Scientist: Which surface of the target does the binder cover?

Colleague: The target is a TraR/DksA family transcriptional regulator from Bacteroidota, and the covered surface is mostly helical, mixing nonpolar patches with charged side chains and some exposed loop. Structures and binding effects alike are computed estimates, untested by experiment.

Scientist: Here is the target: MKEAEIRERFKAAIAKTQKRIIQYEALSGPVAPDNAIGRVSRMDAINNKGVTDAALRKAKEQLQGLERNLEKIGSSEFGVCMQCKKTIPIERILLAPESSFCVNCAR

And the starting 80-residue minibinder: SPAEPRYRAVLKVHKAQTDELDALDIRILQIHRRRMEQGGAGKPFAPDDLAVILAHQRKKAEHDQMVADYFAEDAAAANQ

Structure prediction before any mutation:
């Protein structure tokens, strides 16, 4: 696979992830204010914040991984597992482009 | 490479499943936000909302299994 095609696949993945971060941020904003004793129970607020924060954090970590790996394309660091230092096959990279780990080192 | 047809097939399934999971994530967040706005979090989910939650659970398990199967087969080949 040519380097230019790899770059375009990474750029497409980044654009998709950026769009999802925007969508998650729009849904994670404060609910219309109610008094502390009002209509939103404490448990409801904790549950909604936890779900939204987890989704947003995961998406941001994914974006960081994609950006880091995009920067490495064309260098000797691209496609090298951060833990065991073995070369990661390109097919595996494109399946999980945000990951810096081979199959054996990934959880 | 010898793996090309298998990889291309898996990549298509992976893309379709992750697109569907992304859409279900948004719907689940919308369900939770609506419940916050309406004060309904202590009540049973509406049937349509429950169906979305269950669909997400099923698709997530299906996707995780597909990825696990692919990497298990690939790891076995790499050890030869």
């Amino acid at each position: 696979m040519k380097e230019a095609e790899i770059r375009e696949r990474f750029k497409a993945a980044i654009a998709k992830t950026q769009k999802r971060i925007i969508q998650y941020e729009a849904l994670s904003g404060p609910v219309a204010p109610d008094n502390a004793i009002g209509r939103v129970s404490r448990m409801d607020a904790i549950n909604n914040k936890g779900v939204t924060d987890a989704a947003l954090r995961k998406a941001k970590e994914q974006l960081q991984g994609l950006e880091r790996n995009l920067e490495k394309i064309g260098s000797s660091e691209f496609g090298v597992c951060m833990q065991c230092k073995k070369t990661i096959p390109i097919e595996r990279i494109l399946l999980a482009p945000e990951s810096s780990f081979c199959v054996n080192c990934a959880r | 490479s010898p793996a090309e047809p298998r990889y291309r097939a898996v990549l298509k399934v992976h893309k379709a499943q992750t697109d569907e999971l992304d859409a279900l994530d948004i719907r689940i967040l919308q369900i939770h936000r609506r419940r916050m706005e309406q004060g309904g979090a202590g009540k049973p989910f509406a049937p349509d909302d429950l169906a979305v939650i269950l669909a997400h659970q099923r698709k997530k398990a299906e996707h995780d299994q597909m990825v696990a199967d692919y990497f298990a087969e690939d790891a076995a080949a790499a050890n030869q």

Call the best design so far the template. Does Asp25Asn+Arg33Lys, in the binder's first helix, reduce its affinity?

Colleague: No, predicted affinity seems steady, so the template stays. Asn25 keeps the hydrogen bond to target Tyr24. Arg33 hydrogen-bonds to the target backbone at Leu27, Gly29 and Pro30, whereas lysine only grazes Leu27, and the binder shifts. The contacts don't explain why this costs so little.

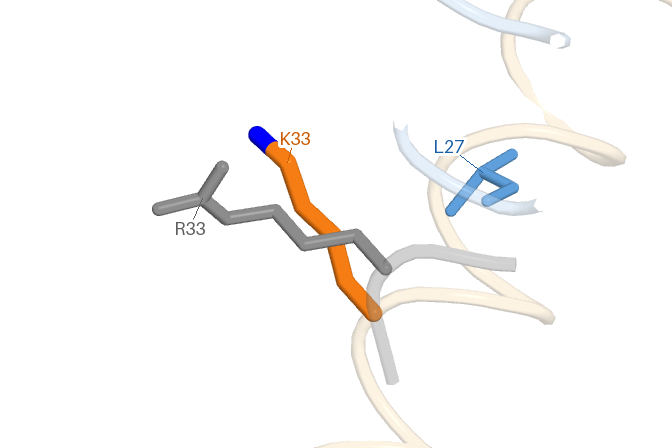
Arg33Lys near target Leu27, with the old binder overlaid on the new pose, the old side chain gray, the new orange and target residues blue. These views use one predicted model apiece and draw its polar contacts as dashes; the description keeps to bonds found in a majority of the models.

Scientist: Suppose Leu29Val is introduced in that helix. What happens to binding?

Colleague: The prediction is little change. Valine still rests against target Tyr24 and Leu27, trading Val51 for Thr52, so a shorter side chain appears sufficient.

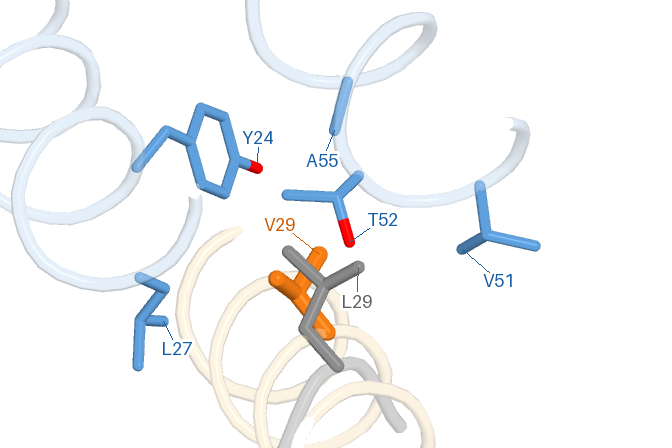
Leu29Val with target Tyr24, Leu27, Val51 and Thr52.

Scientist: Rate Asp25Met: helps, hurts, or neutral?

Colleague: It helps predicted binding greatly and enters the template. Methionine packs against target Tyr24 where aspartate makes a hydrogen bond, and a longer, uncharged chain plausibly suits that ring. Binder Leu11 also gains contact with target Leu94 and Leu95, and binder His32 hydrogen-bonds to target Asn48.

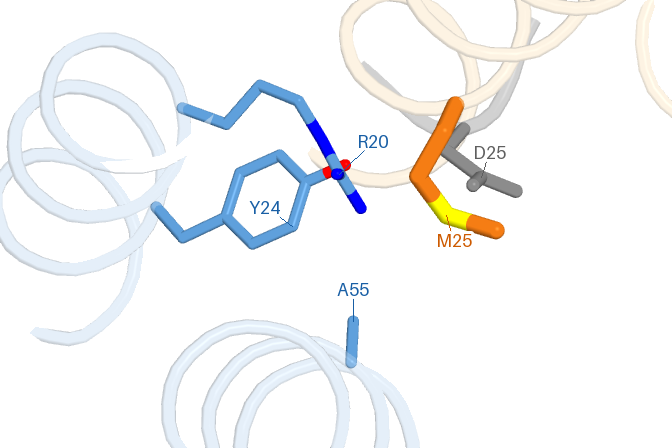
Asp25Met with target Arg20, Tyr24 and Ala55.

Scientist: Suppose His32Thr+Arg35Phe is present, further along the helix. Is this a poorer binder?

Colleague: Yes, a far poorer one in the model. Thr32 touches target Asn48 but lacks histidine's hydrogen bond to it and its contact with target Val51. Arg35 only brushes that asparagine, Phe35 finds no lasting partner, and the binder moves. Losing histidine may matter, but neither substitution is tested alone.

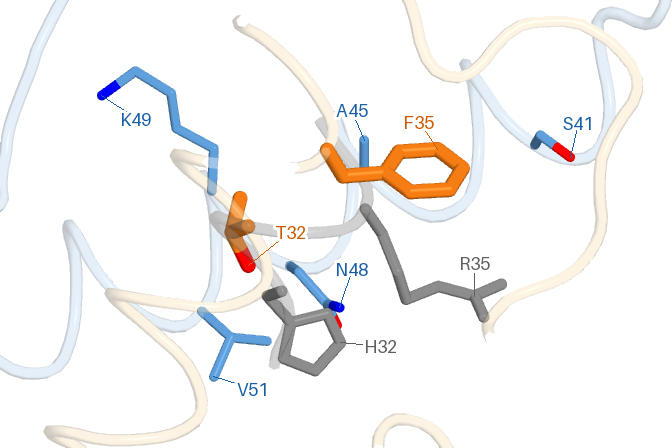
His32Thr+Arg35Phe with target Ala45, Asn48, Lys49 and Val51.

Scientist: Would Lys15Asp, earlier in the helix, be a gain or a loss?

Colleague: A predicted gain, and it is carried forward. Lysine has no stable partner, while aspartate forms a salt bridge with target Arg9. Complementing that positive charge likely outweighs the lost bridge between binder Asp22 and target Lys16.

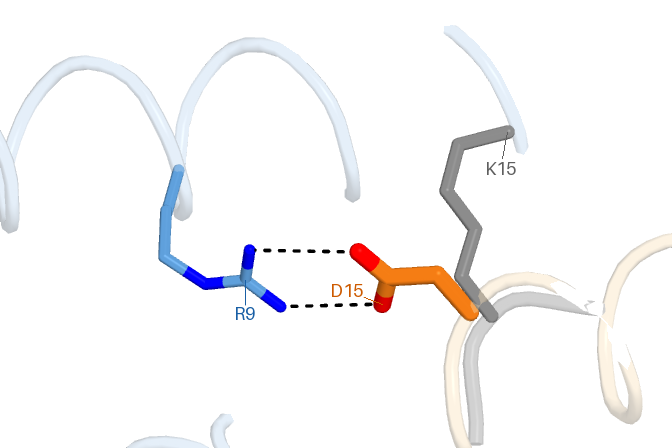
Lys15Asp with target Arg9.

Scientist: Does Ala41Gln, in the binder's loop, reduce affinity?

Colleague: No, computed affinity holds steady. Both residues lie against target Asp44 and make a backbone hydrogen bond to it, so the longer side chain seems to add little.

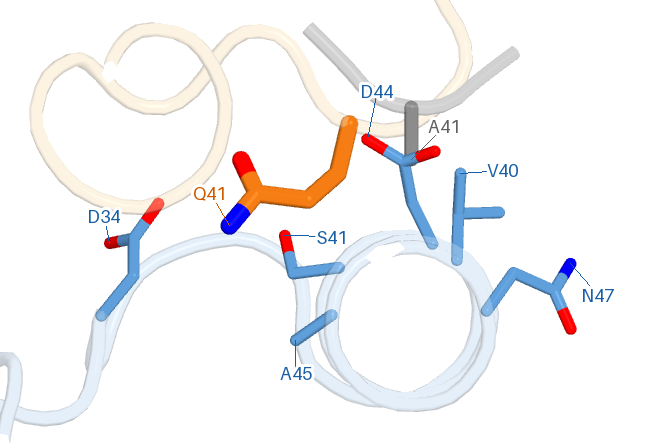
Ala41Gln with target Val40, Asp44 and Ala45.

Scientist: What happens to binding with Leu29Ser?

Colleague: Little change is expected. Serine gives up target Leu27 and Ala55 but keeps Tyr24 and Thr52, adding a hydrogen bond to the threonine that may offset the lost packing.

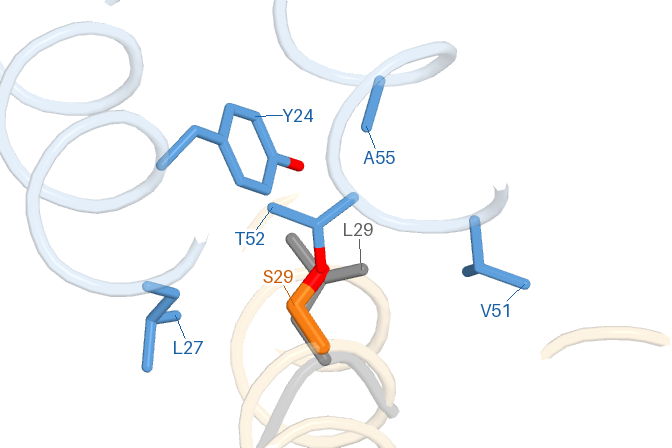
Leu29Ser with target Tyr24, Leu27, Thr52 and Ala55.

Scientist: How would you rate Arg35Met+Phe71Leu, one substitution in each helix?

Colleague: Neutral, by prediction. Met35, like arginine, only skims target Asn48. Leu71 keeps target Arg92 and Leu95 but loses Glu91 and Val103, while binder Asp74 comes against that glutamate.

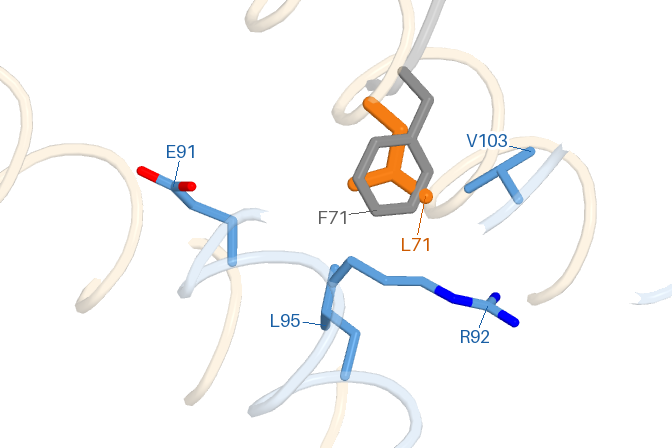
Phe71Leu with target Glu91, Arg92, Leu95 and Val103.

Scientist: With Tyr70Phe in the second helix, is the binder poorer?

Colleague: No, it is modelled as about as good. Either ring lies against target Glu91 and Leu95, suggesting that the hydroxyl is dispensable.

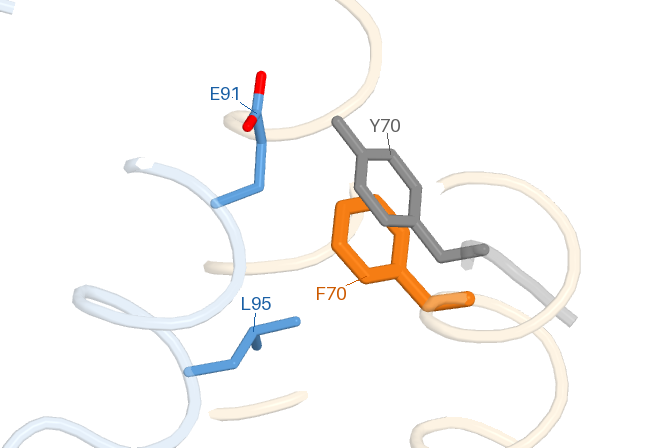
Tyr70Phe with target Glu91 and Leu95.

Scientist: Is Glu37Ile, late in the first helix, a gain or a loss?

Colleague: Neither, in the prediction. Both side chains meet Val31 in a target loop, and the more hydrophobic one picks up no new partner.

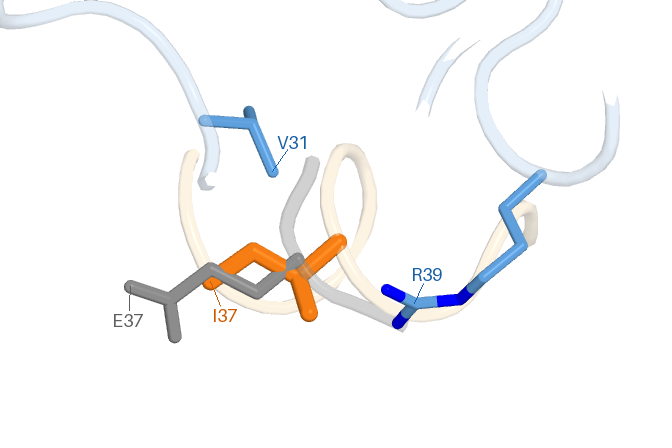
Glu37Ile with target Val31 and Arg39.

Scientist: Does Met25Gln reduce affinity?

Colleague: No, predicted affinity is similar, and methionine stays. Glutamine also leans on target Tyr24. Since the shorter asparagine brings no benefit in its paired variant, enough reach to pack on the ring may matter more than simply removing the charge.

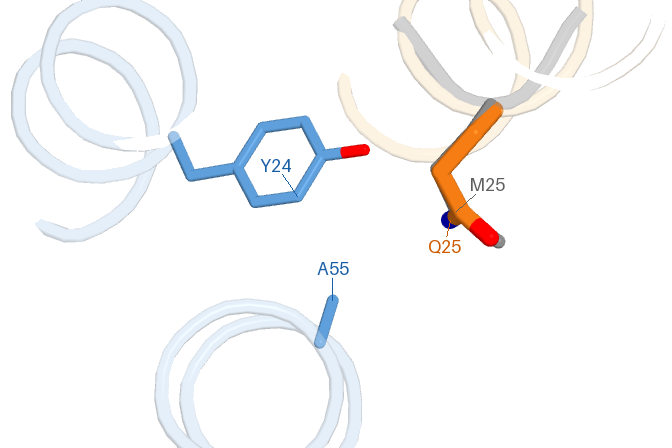
Met25Gln with target Tyr24 and Ala55.

Scientist: Suppose Ile26Gln is introduced next door. What happens?

Colleague: Binding is predicted to weaken sharply. Isoleucine sits against target Gln23 and Tyr24, while glutamine keeps only Gln23. The binder shifts, loses packing on target Arg20 and Ala55, and brings its Lys60 near the like-charged target Lys58. The branched, nonpolar side chain probably helps seat the helix.

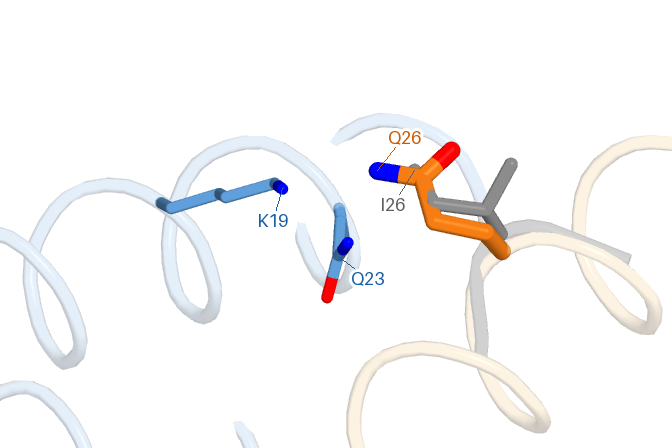
Ile26Gln with target Lys19 and Gln23, the old binder overlaid on the new pose.

Scientist: Does Phe71Leu+Asp74Val, in the second helix, help, hurt, or do neither?

Colleague: It helps in the model, and both join the template. Leu71 keeps target Glu91, Arg92 and Leu95 but loses Val103. Asp74 holds a negative charge near target Glu91, whereas valine packs against it. Relieving repulsion is a plausible reason, given the neutral earlier pair containing Phe71Leu, but no variant isolates Asp74Val.

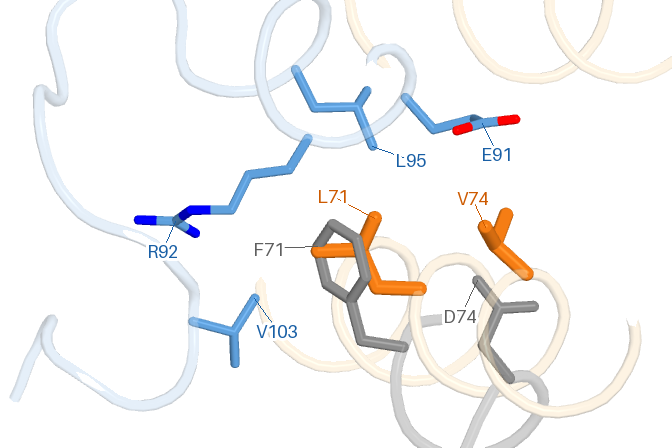
Phe71Leu+Asp74Val with target Glu91, Arg92, Leu95 and Val103.

Scientist: Would Gly40Leu, in the loop, make a poorer binder?

Colleague: No, it is expected to be about as good. Neither residue makes lasting contact with the target, though binder His32 loses its hold on target Asn48 and binder Arg33 gains a backbone hydrogen bond there.

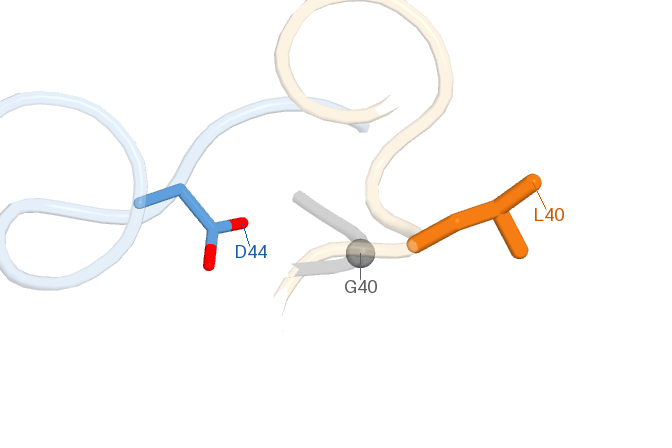
Gly40Leu with target Asp44.

Scientist: Would Ala41Asn be a gain or a loss?

Colleague: Neither one, as computed. Asparagine rests on target Asp44 just as alanine does, again suggesting a tolerant loop position.

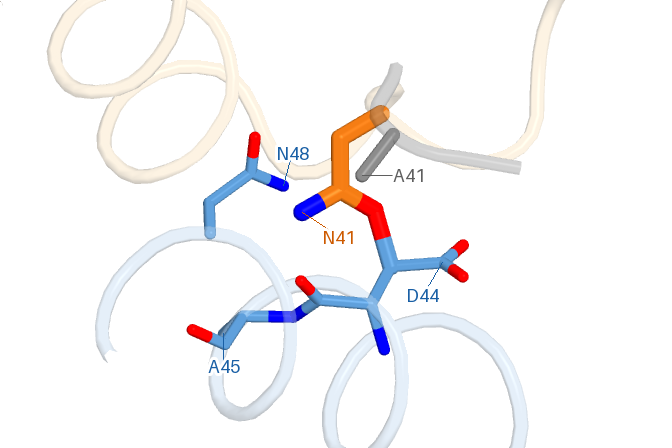
Ala41Asn with target Asp44, Ala45 and Asn48.

Scientist: Does Asp22Trp, in the first helix, reduce affinity?

Colleague: No, modelled affinity seems steady. Tryptophan gives up the salt bridge to target Arg20 but spreads across Lys16, Lys19, Arg20 and Gln23, hydrogen-bonding to the glutamine. Broader contact may merely repay the lost charge pair.

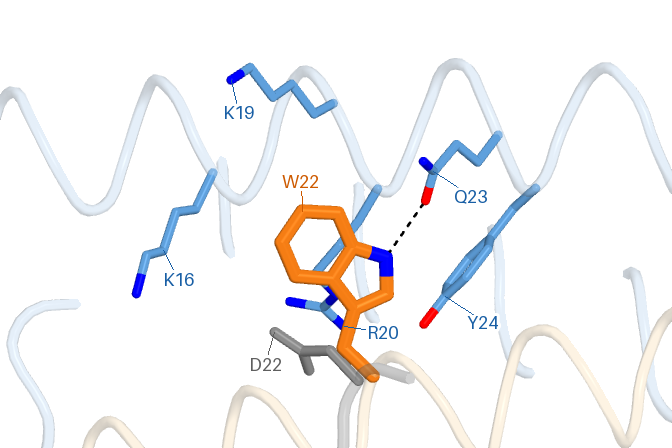
Asp22Trp with target Lys16, Lys19, Arg20 and Gln23.

Scientist: Suppose Tyr7Leu is introduced near that helix's start. What happens to binding?

Colleague: It is predicted to improve, and leucine is kept. Tyrosine touches target Met1 and Leu94, while leucine touches Glu91 and Leu94. Binder Val10 regains target Leu95, and binder Glu4 hydrogen-bonds to the backbone of target Met1. The smaller side chain may let this end settle better.

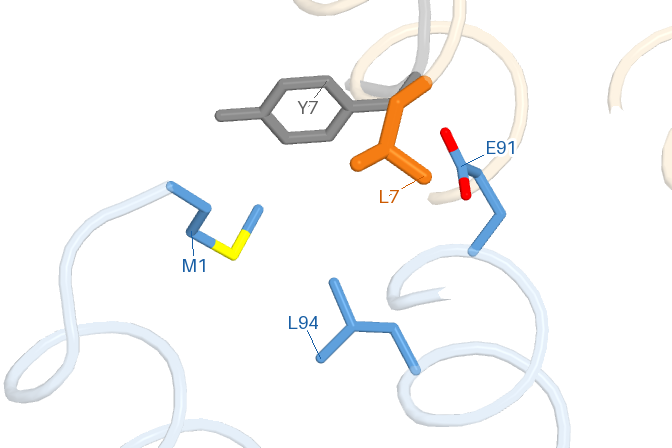
Tyr7Leu with target Met1, Glu91 and Leu94.

Scientist: Which variant ranks best overall?

Colleague: The one carrying Tyr7Leu+Lys15Asp+Asp25Met+Phe71Leu+Asp74Val. Its interface is confidently modelled, and its predicted binding is far better than the starting design's.

Its sequence is: SPAEPRLRAVLKVHDAQTDELDALMIRILQIHRRRMEQGGAGKPFAPDDLAVILAHQRKKAEHDQMVADYLAEVAAAANQ

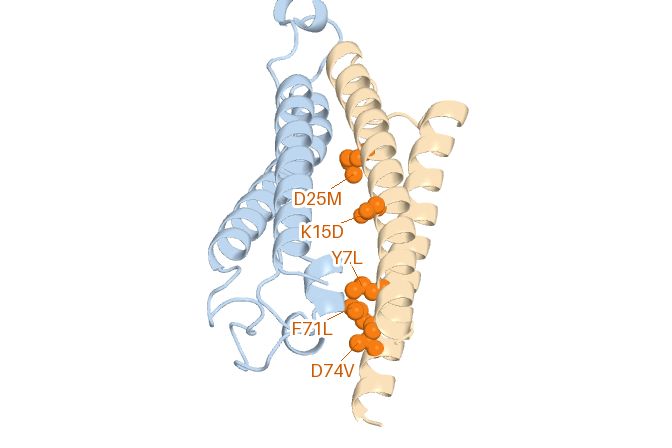
The whole final complex, with the target pale blue, the binder pale orange and side chains that differ from the start as orange spheres.

Scientist: What does this target want from a binder?

Colleague: The predictions favor packing around target Tyr24, with a long, uncharged side chain such as methionine or glutamine at binder position 25 and isoleucine at 26. They favor aspartate at binder position 15, facing target Arg9. Around target Glu91, Leu94 and Leu95, they favor nonpolar binder residues: Leu7 and the Leu71 and Val74 pair, alongside Val10, Leu11 and a ring at 70.

Binder positions 22, 29, 37, 40 and 41 tolerate the substitutions tried. The predictions argue against glutamine at 26, against His32Thr+Arg35Phe near target Asn48, and probably against placing like charges beside target Arg9 or Glu91.